# Mutating a minibinder against a sulfurtransferase

The target is a sulfurtransferase from unclassified Enterobacteriaceae, possibly a single domain: MYNKKSQNFFWNKKLAEKIALKEGIILTLDHWEIIYLLRMLYKKFNTIPNVRMLILSLKKKHGNLKGNSTHIFNLFPKGPIQQASKIAGLPKSNICL

The starting binder: HSDSELAEKVEMLINHMRQFAEFILDVPVDEESFGLILFDYREFRRAYKKVKKQIPGDEAGRERLKAAREVLDKNAREYRERYAEALAQ

Structure prediction before any mutation:
């Protein structure tokens, strides 16, 4: 029964906050917007966007005030895709070309 | 590359091209968005050519790649046209 690849099915907000804390991040509403967006995109397309596609998706959904590199890197300083996908419980290997 | 690795690469590229083509449909027209879209469009075209060369005998896979690339080309062209119209104002 044990399946490490199925741990994404076992993800919840408590686990995400634990992972974020290890990354030095206290999750705010702005963080959650990006985390849920990544999970939605992964569920729909079985892929994790690159940072450019994340910016474009945020511009589309939340406008230019949030959809820009400064906003995203302020939230995830060590790398928006790297940190946010880890906190979202997504596999690292599905990053876009 | 193994056949299963290559099949995964083809499917991944198809999905990524379709995802990108969908994302740009409603992206606001501005200089930053245009630059981001153009950069990734060029990267997807490069990847398309590279992956297509790796499957010369896979007619179904090549046709599926072509279909995804055609949607990508169409949507990218439409964005560039909207951007050009915005600059003319």
């Amino acid at each position: 029964m044990y399946n490490k690849k199925s741990q994404n099915f076992f993800w919840n907000k408590k686990l995400a906050e634990k992972i974020a804390l290890k990354e030095g991040i206290i999750l705010t509403l702005d963080h959650w917007e990006i985390i849920y967006l990544l999970r939605m995109l992964y569920k729909k397309f079985n892929t994790i966007p690159n940072v450019r596609m994340l910016i474009l998706s945020l511009k589309k959904k939340h406008g230019n005030l949030k959809g820009n590199s400064t906003h995203i890197f302020n939230l995830f300083p060590k790398g928006p895709i790297q940190q946010a996908s880890k906190i979202a419980g997504l596999p690292k290997s599905n990053i876009c070309l | 590359h193994s056949d299963s690795e290559l099949a995964e690469k083809v499917e991944m590229l198809i999905n990524h091209m379709r995802q990108f083509a969908e994302f740009i449909l409603d992206v606001p027209v501005d200089e930053e968005s245009f630059g981001l879209i153009l950069f990734d469009y060029r990267e997807f075209r490069r990847a398309y050519k590279k992956v297509k060369k790796q499957i010369p005998g896979d007619e179904a896979g090549r046709e599926r790649l072509k279909a995804a690339r055609e949607v990508l080309d169409k949507n990218a062209r439409e964005y560039r046209e909207r951007y050009a119209e915005a600059l003319a104002q």

Every structure here is computed, and each effect on binding is a prediction drawn from the modelled interface rather than a measurement.

## 1. Glu32Asp

With Glu32Asp on the binder, predicted affinity matches that of the starting design. Glu32, in helix 2, lies against target Lys59 and forms a salt bridge with it. The shorter aspartate gives up the packing but keeps the bridge, suggesting that charge matters more than length here. The mutation is not kept.

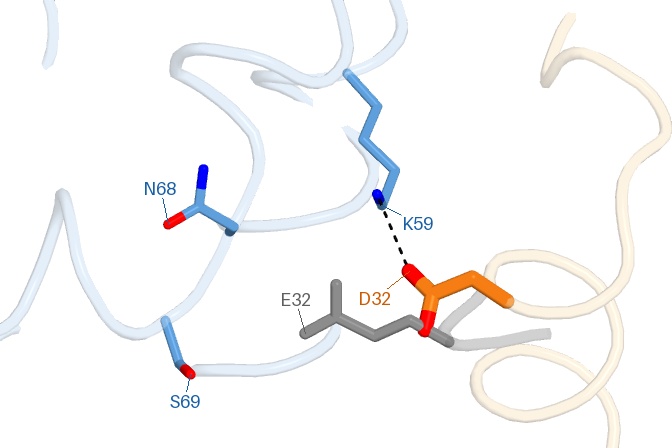
Glu32Asp near target Lys59, with the old side chain gray, the new one orange and target residues blue. Dashes in these pictures mark polar contacts in a single prediction; the text goes by what most predictions agree on, which may be fewer bonds.

## 2. His16Gln/Asp26Thr

His16Gln/Asp26Thr has essentially no predicted effect on binding to the target. In helix 1, Gln16 trades histidine's hydrogen bond to target Thr47 for one to the target's Cys96 backbone, while touching Thr47 and Ile95. Binder loop residue 26 rests on target Lys60 either way. Opposing effects could be hidden in this pair, and neither mutation is carried forward from this mutant.

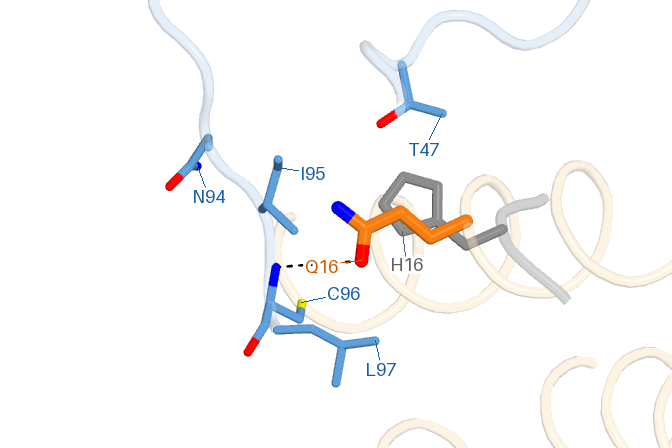
His16Gln beside target Thr47, Ile95 and Cys96.

## 3. Leu36Val/Asp40Asn

Here's what Leu36Val/Asp40Asn does to this binder: it sharply lowers predicted affinity. In helix 2, Leu36 covers target Arg52, Ile55 and Leu56, while Asp40 hydrogen-bonds to target Asn50 and pairs with Arg52. The mutant cannot be placed reliably, so its contacts are unknown. Lost hydrophobic reach, lost charge or both could be responsible, and the original residues stay.

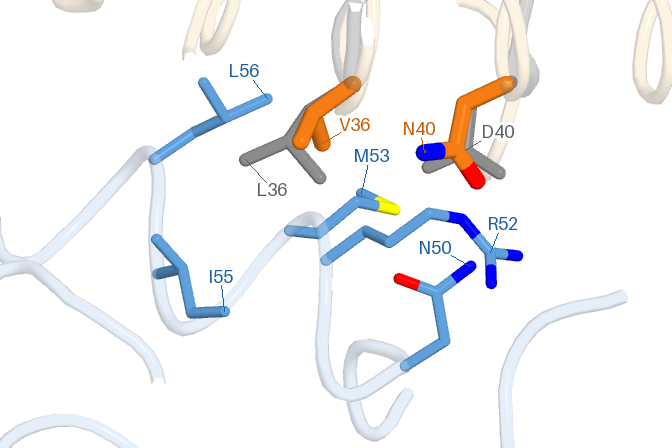
Leu36Val/Asp40Asn, overlaid on the earlier design's pose, near target Asn50, Arg52, Ile55 and Leu56.

## 4. His16Asn/Asp26Leu

His16Asn/Asp26Leu, compared with the best design so far, produces looser predicted binding. It replaces the histidine bonded to target Thr47 and the aspartate beside target Lys60. The modelled arrangement is too uncertain to show what either replacement does, so neither can be singled out. Both are dropped.

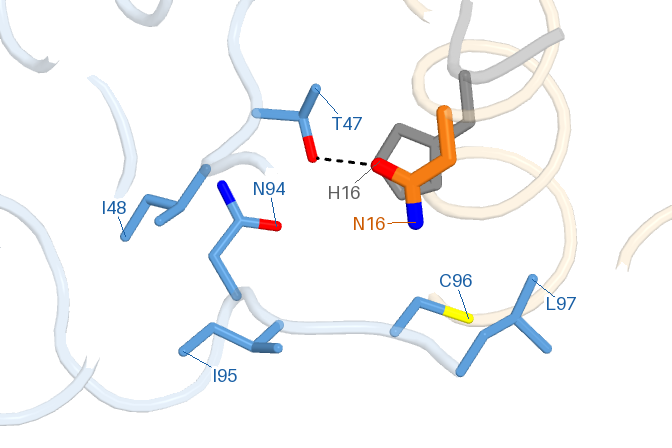
His16Asn with target Thr47, Ile48 and Asn94 through Leu97.

## 5. Glu22Met

It would seem that Glu22Met leaves predicted affinity for the target lower. Methionine preserves this helix 1 position's contact with target Phe45 but cannot form glutamate's salt bridge to target Lys44. That loss probably outweighs gains elsewhere, including a bridge between binder Asp26 and target Lys60. Glu22 stays.

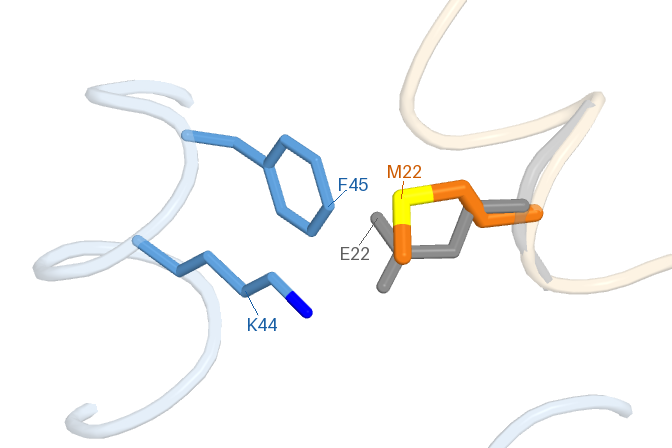
Glu22Met beside target Lys44 and Phe45.

## 6. Gln19Leu

With Gln19Leu on the binder, predicted affinity increases greatly over the best design so far. Gln19, in helix 1, touches target Phe45 and Thr47; leucine keeps both and also reaches Leu41, Pro49 and Met53. This largely nonpolar patch likely suits a hydrocarbon side chain better than an amide, which is costly to bury without hydrogen-bond partners. Leu19 is carried forward.

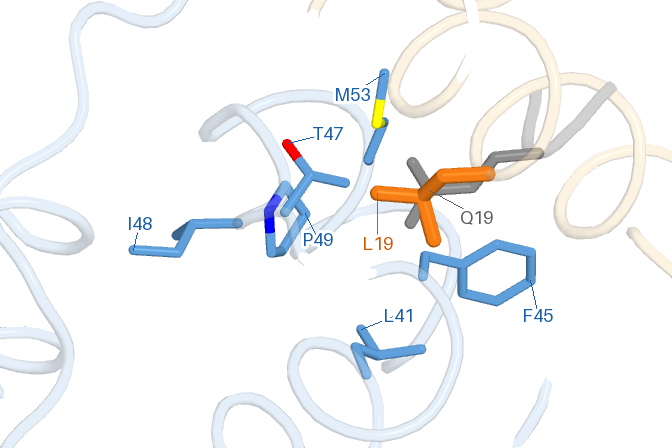
Gln19Leu among target Leu41, Phe45, Thr47, Pro49 and Met53.

## 7. Glu43Met

Glu43Met is predicted to be neutral for binding to the target. Both side chains extend from helix 2 to lie against target Leu97. Making this position more hydrophobic brings no new partners, and Glu43 stays.

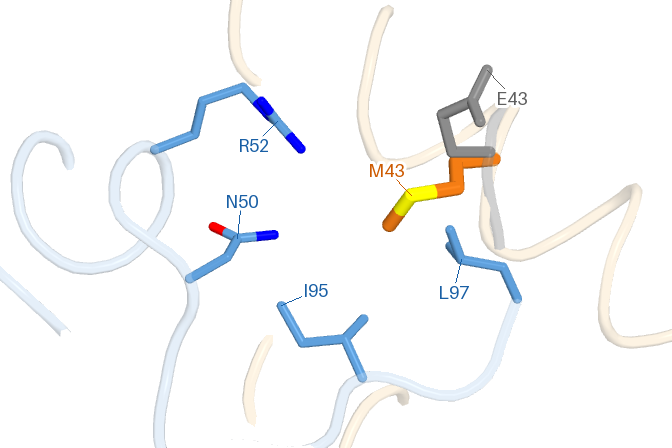
Glu43Met near target Asn50, Arg52, Ile95 and Leu97.

## 8. Glu32Lys/Glu43Gln

Glu32Lys/Glu43Gln lowers this binder's predicted affinity steeply. Position 32 loses its salt bridge and packing with target Lys59, and Gln43 only grazes target Leu97. Placing a positive charge near another lysine is a plausible cause, especially as position 43 tolerates uncharged methionine, but neither mutation is tested alone. Both are discarded.

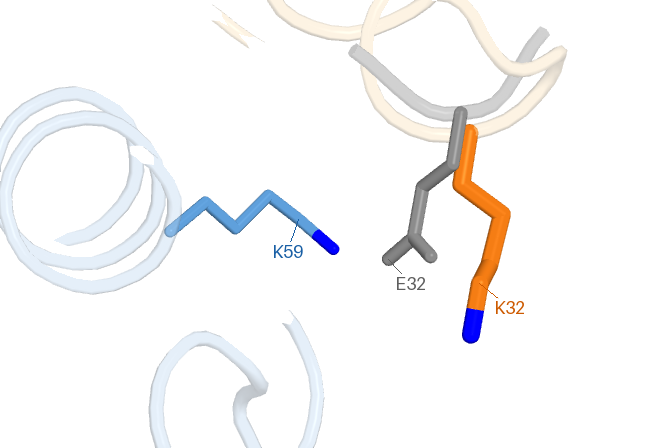
Glu32Lys with target Lys59.

## 9. Met12Tyr

Met12Tyr, compared with the best design so far, produces tighter predicted binding. Met12, in helix 1, touches target Asn94, whereas tyrosine lies against Ile95 and Leu97. Binder Lys9 gains those same partners. The broad aromatic ring probably gives the hydrophobic end of the target chain a better resting surface. Tyr12 joins Leu19 in the design.

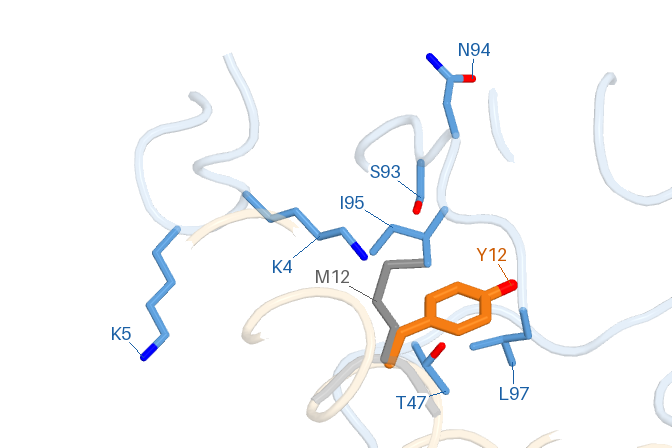
Met12Tyr near target Asn94, Ile95 and Leu97.

## 10. Glu63Lys

Glu63Lys appears to leave predicted affinity where it was. This helix 3 position has no lasting contact with the target before or after, which probably explains why even a charge reversal is tolerated. It is not kept.

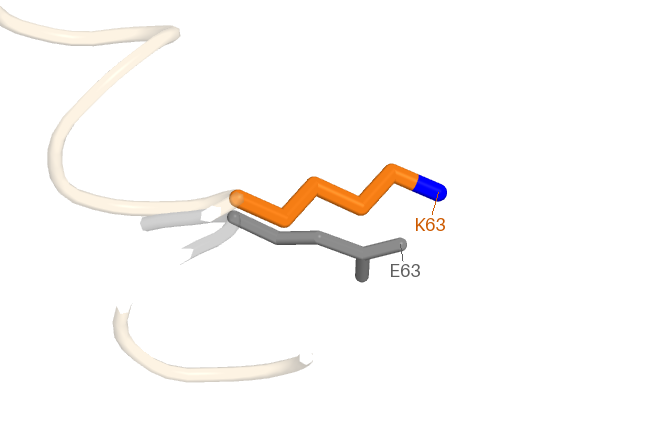
Glu63Lys, with no target residue close enough to draw.

## 11. Asn15Thr

With Asn15Thr on the binder, predicted affinity falls far below that of the best design so far. Asn15, in helix 1, sits against target Thr47, but threonine only brushes Thr47 and Phe45. Binder Arg18, Leu19 and Phe23 also lose contact with target Phe45, Thr47 and Met53, respectively. Threonine branches close to the backbone and may disturb how the whole helix seats. Asn15 stays.

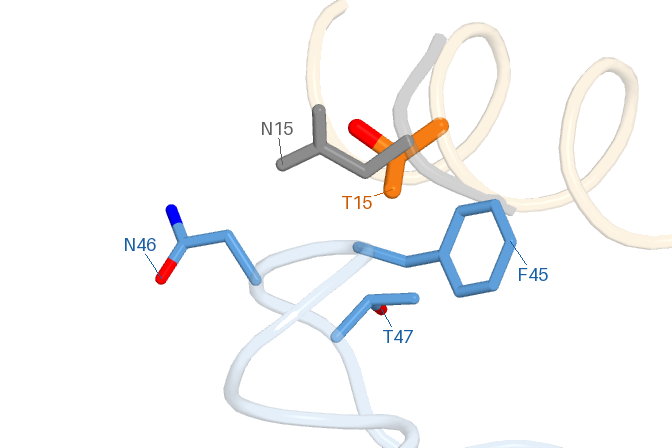
Asn15Thr beside target Phe45, Asn46 and Thr47.

## 12. Leu36Lys/Asp40Glu

Leu36Lys/Asp40Glu is predicted to be strongly unfavorable for binding. Glu40 retains the hydrogen bond to target Asn50 and the bridge to Arg52, though not the packing. Lys36 loses leucine's hold on target Arg52, Ile55 and Leu56, and binder Pro28 and Glu32 also lose packing. A charge facing that hydrophobic surface is the likelier culprit, although the pair cannot prove it. Neither is kept.

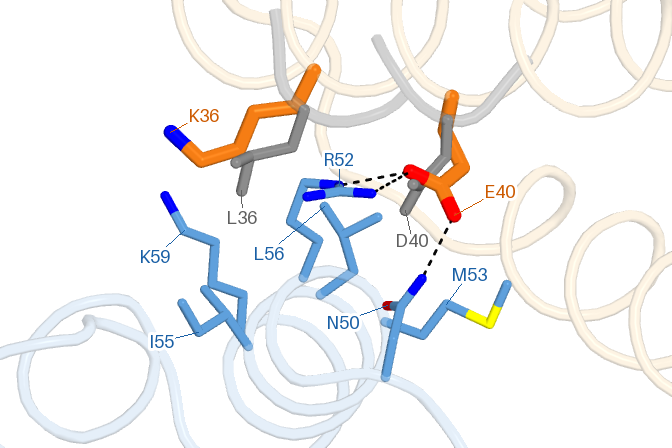
Leu36Lys/Asp40Glu near target Asn50, Arg52, Ile55 and Leu56.

## 13. His16Gln

Here's what His16Gln does on its own: it raises predicted affinity. By now, His16 hydrogen-bonds to target Thr47 and the Ile48 backbone. Glutamine keeps both bonds and loses the packing on Thr47, so the contacts do not explain the gain. Mutant 2 contains the same mutation without benefit, perhaps because it also carries Asp26Thr or lacks Tyr12 and Leu19. Gln16 is carried forward.

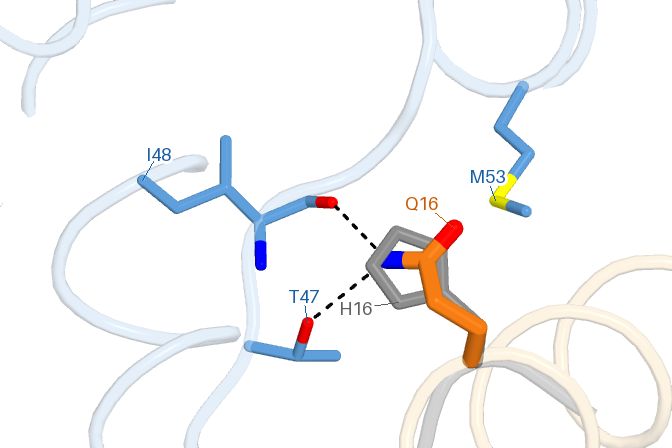
His16Gln with target Thr47, Ile48 and Met53.

## 14. Ser33Thr

Ser33Thr, compared with the best design so far, produces roughly equivalent predicted binding. Either residue at this helix 2 position only skims target Leu56 and Lys59, so the extra methyl group apparently has little to engage. Ser33 stays.

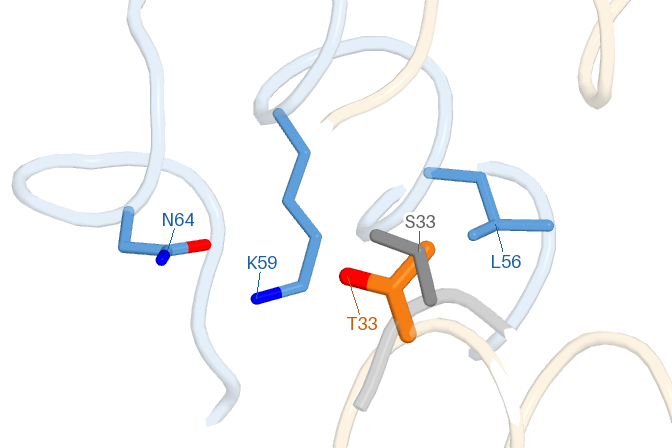
Ser33Thr near target Leu56, Lys59 and Asn64.

## 15. Phe23Ile/Pro28Val

It would seem that Phe23Ile/Pro28Val leaves predicted affinity higher. In helix 1, Ile23 exchanges target Leu41 and Ser57 for Leu56, keeping the Met53 contact and a backbone hydrogen bond to Lys60. In the loop, Val28 loses proline's contact with target Lys60 and grazes Asn64.

New hydrogen bonds link the binder's Glu22 backbone to target Lys60, and binder Asp30 to target Asn64. A smaller side chain at 23, release of proline's backbone constraint or both may let this region resettle. The mutations are kept together.

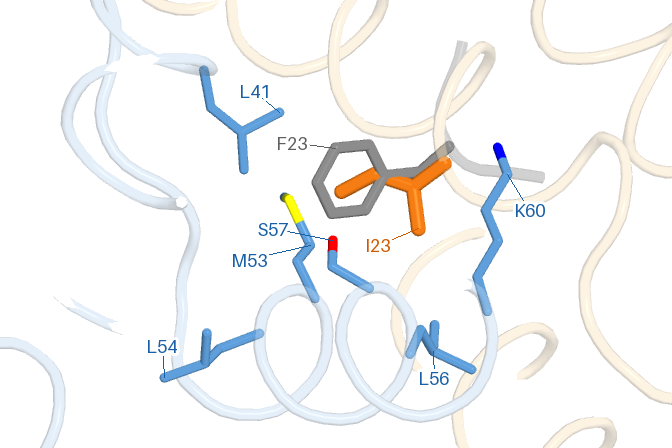
Phe23Ile among target Leu41, Met53, Leu56, Ser57 and Lys60.

## 16. Lys50Glu

With Lys50Glu on the binder, predicted affinity is about level with the best design so far. Lys50, in helix 2, hydrogen-bonds to the backbone of target Leu97, while glutamate finds no stable partner. That bond apparently contributes little, but the mutation offers no gain and is dropped.

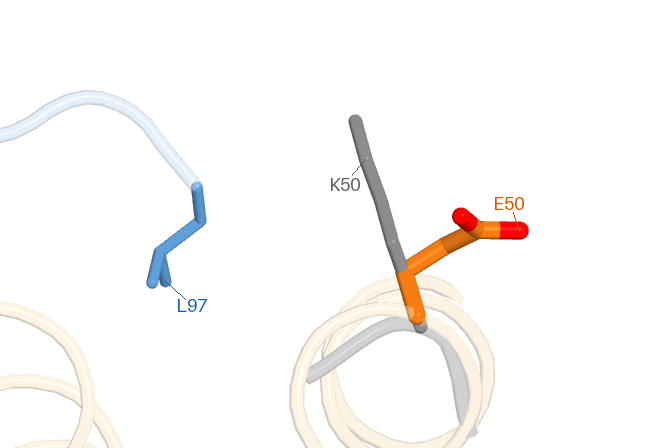
Lys50Glu with target Leu97.

## 17. Phe39Ala

Phe39Ala has no clear predicted effect on binding to the target. Alanine at this helix 2 position still touches target Arg52, and binder Val28 picks up target Lys59. The aromatic ring seems dispensable, though the design retains Phe39.

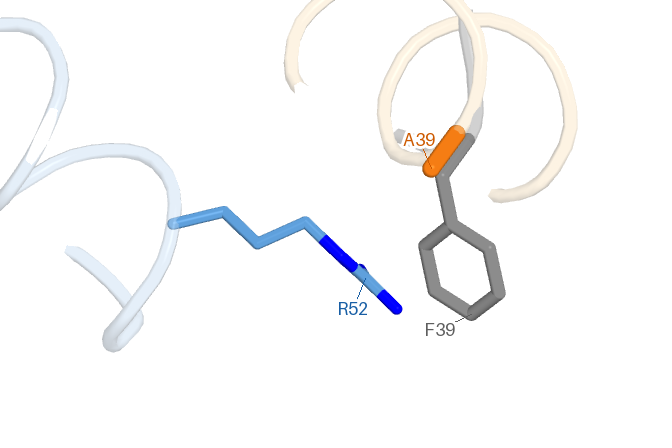
Phe39Ala beside target Arg52.

## What this target wants from a binder

The best design overall carries Met12Tyr/His16Gln/Gln19Leu/Phe23Ile/Pro28Val. Its interface is modelled with confidence, and it is predicted to bind far better than the starting design.

Its sequence: HSDSELAEKVEYLINQMRLFAEIILDVVVDEESFGLILFDYREFRRAYKKVKKQIPGDEAGRERLKAAREVLDKNAREYRERYAEALAQ

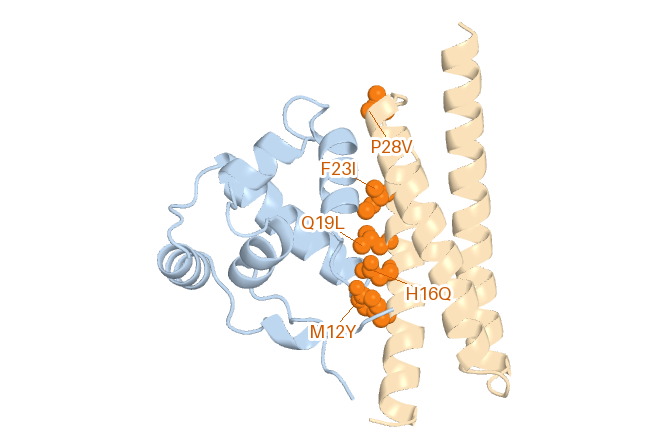
The final complex, with the target pale blue, the binder pale orange and the mutated side chains as orange spheres.

The predictions favor hydrophobic side chains where they reach the target's nonpolar patches. Binder Leu19, the largest gain, covers the patch around target Leu41, Phe45 and Met53. Binder Tyr12 supports target Ile95 and Leu97, and binder Leu36 meets target Ile55 and Leu56. The binder's Ile23 and Val28 are supported only as a pair.

Around these, the predictions favor the amides Asn15 and Gln16 beside target Thr47, and acidic residues at binder positions 22, 32 and 40, facing target Lys44, Lys59 and Arg52, respectively. The evidence for positions 36 and 40 comes only from double mutants.

They argue against threonine at binder position 15, methionine at 22 and, less cleanly, lysine at 32 or 36. The pairs Leu36Val/Asp40Asn and His16Asn/Asp26Leu are also disfavored. The single mutations tried at 33, 39, 43, 50 and 63 make little predicted difference.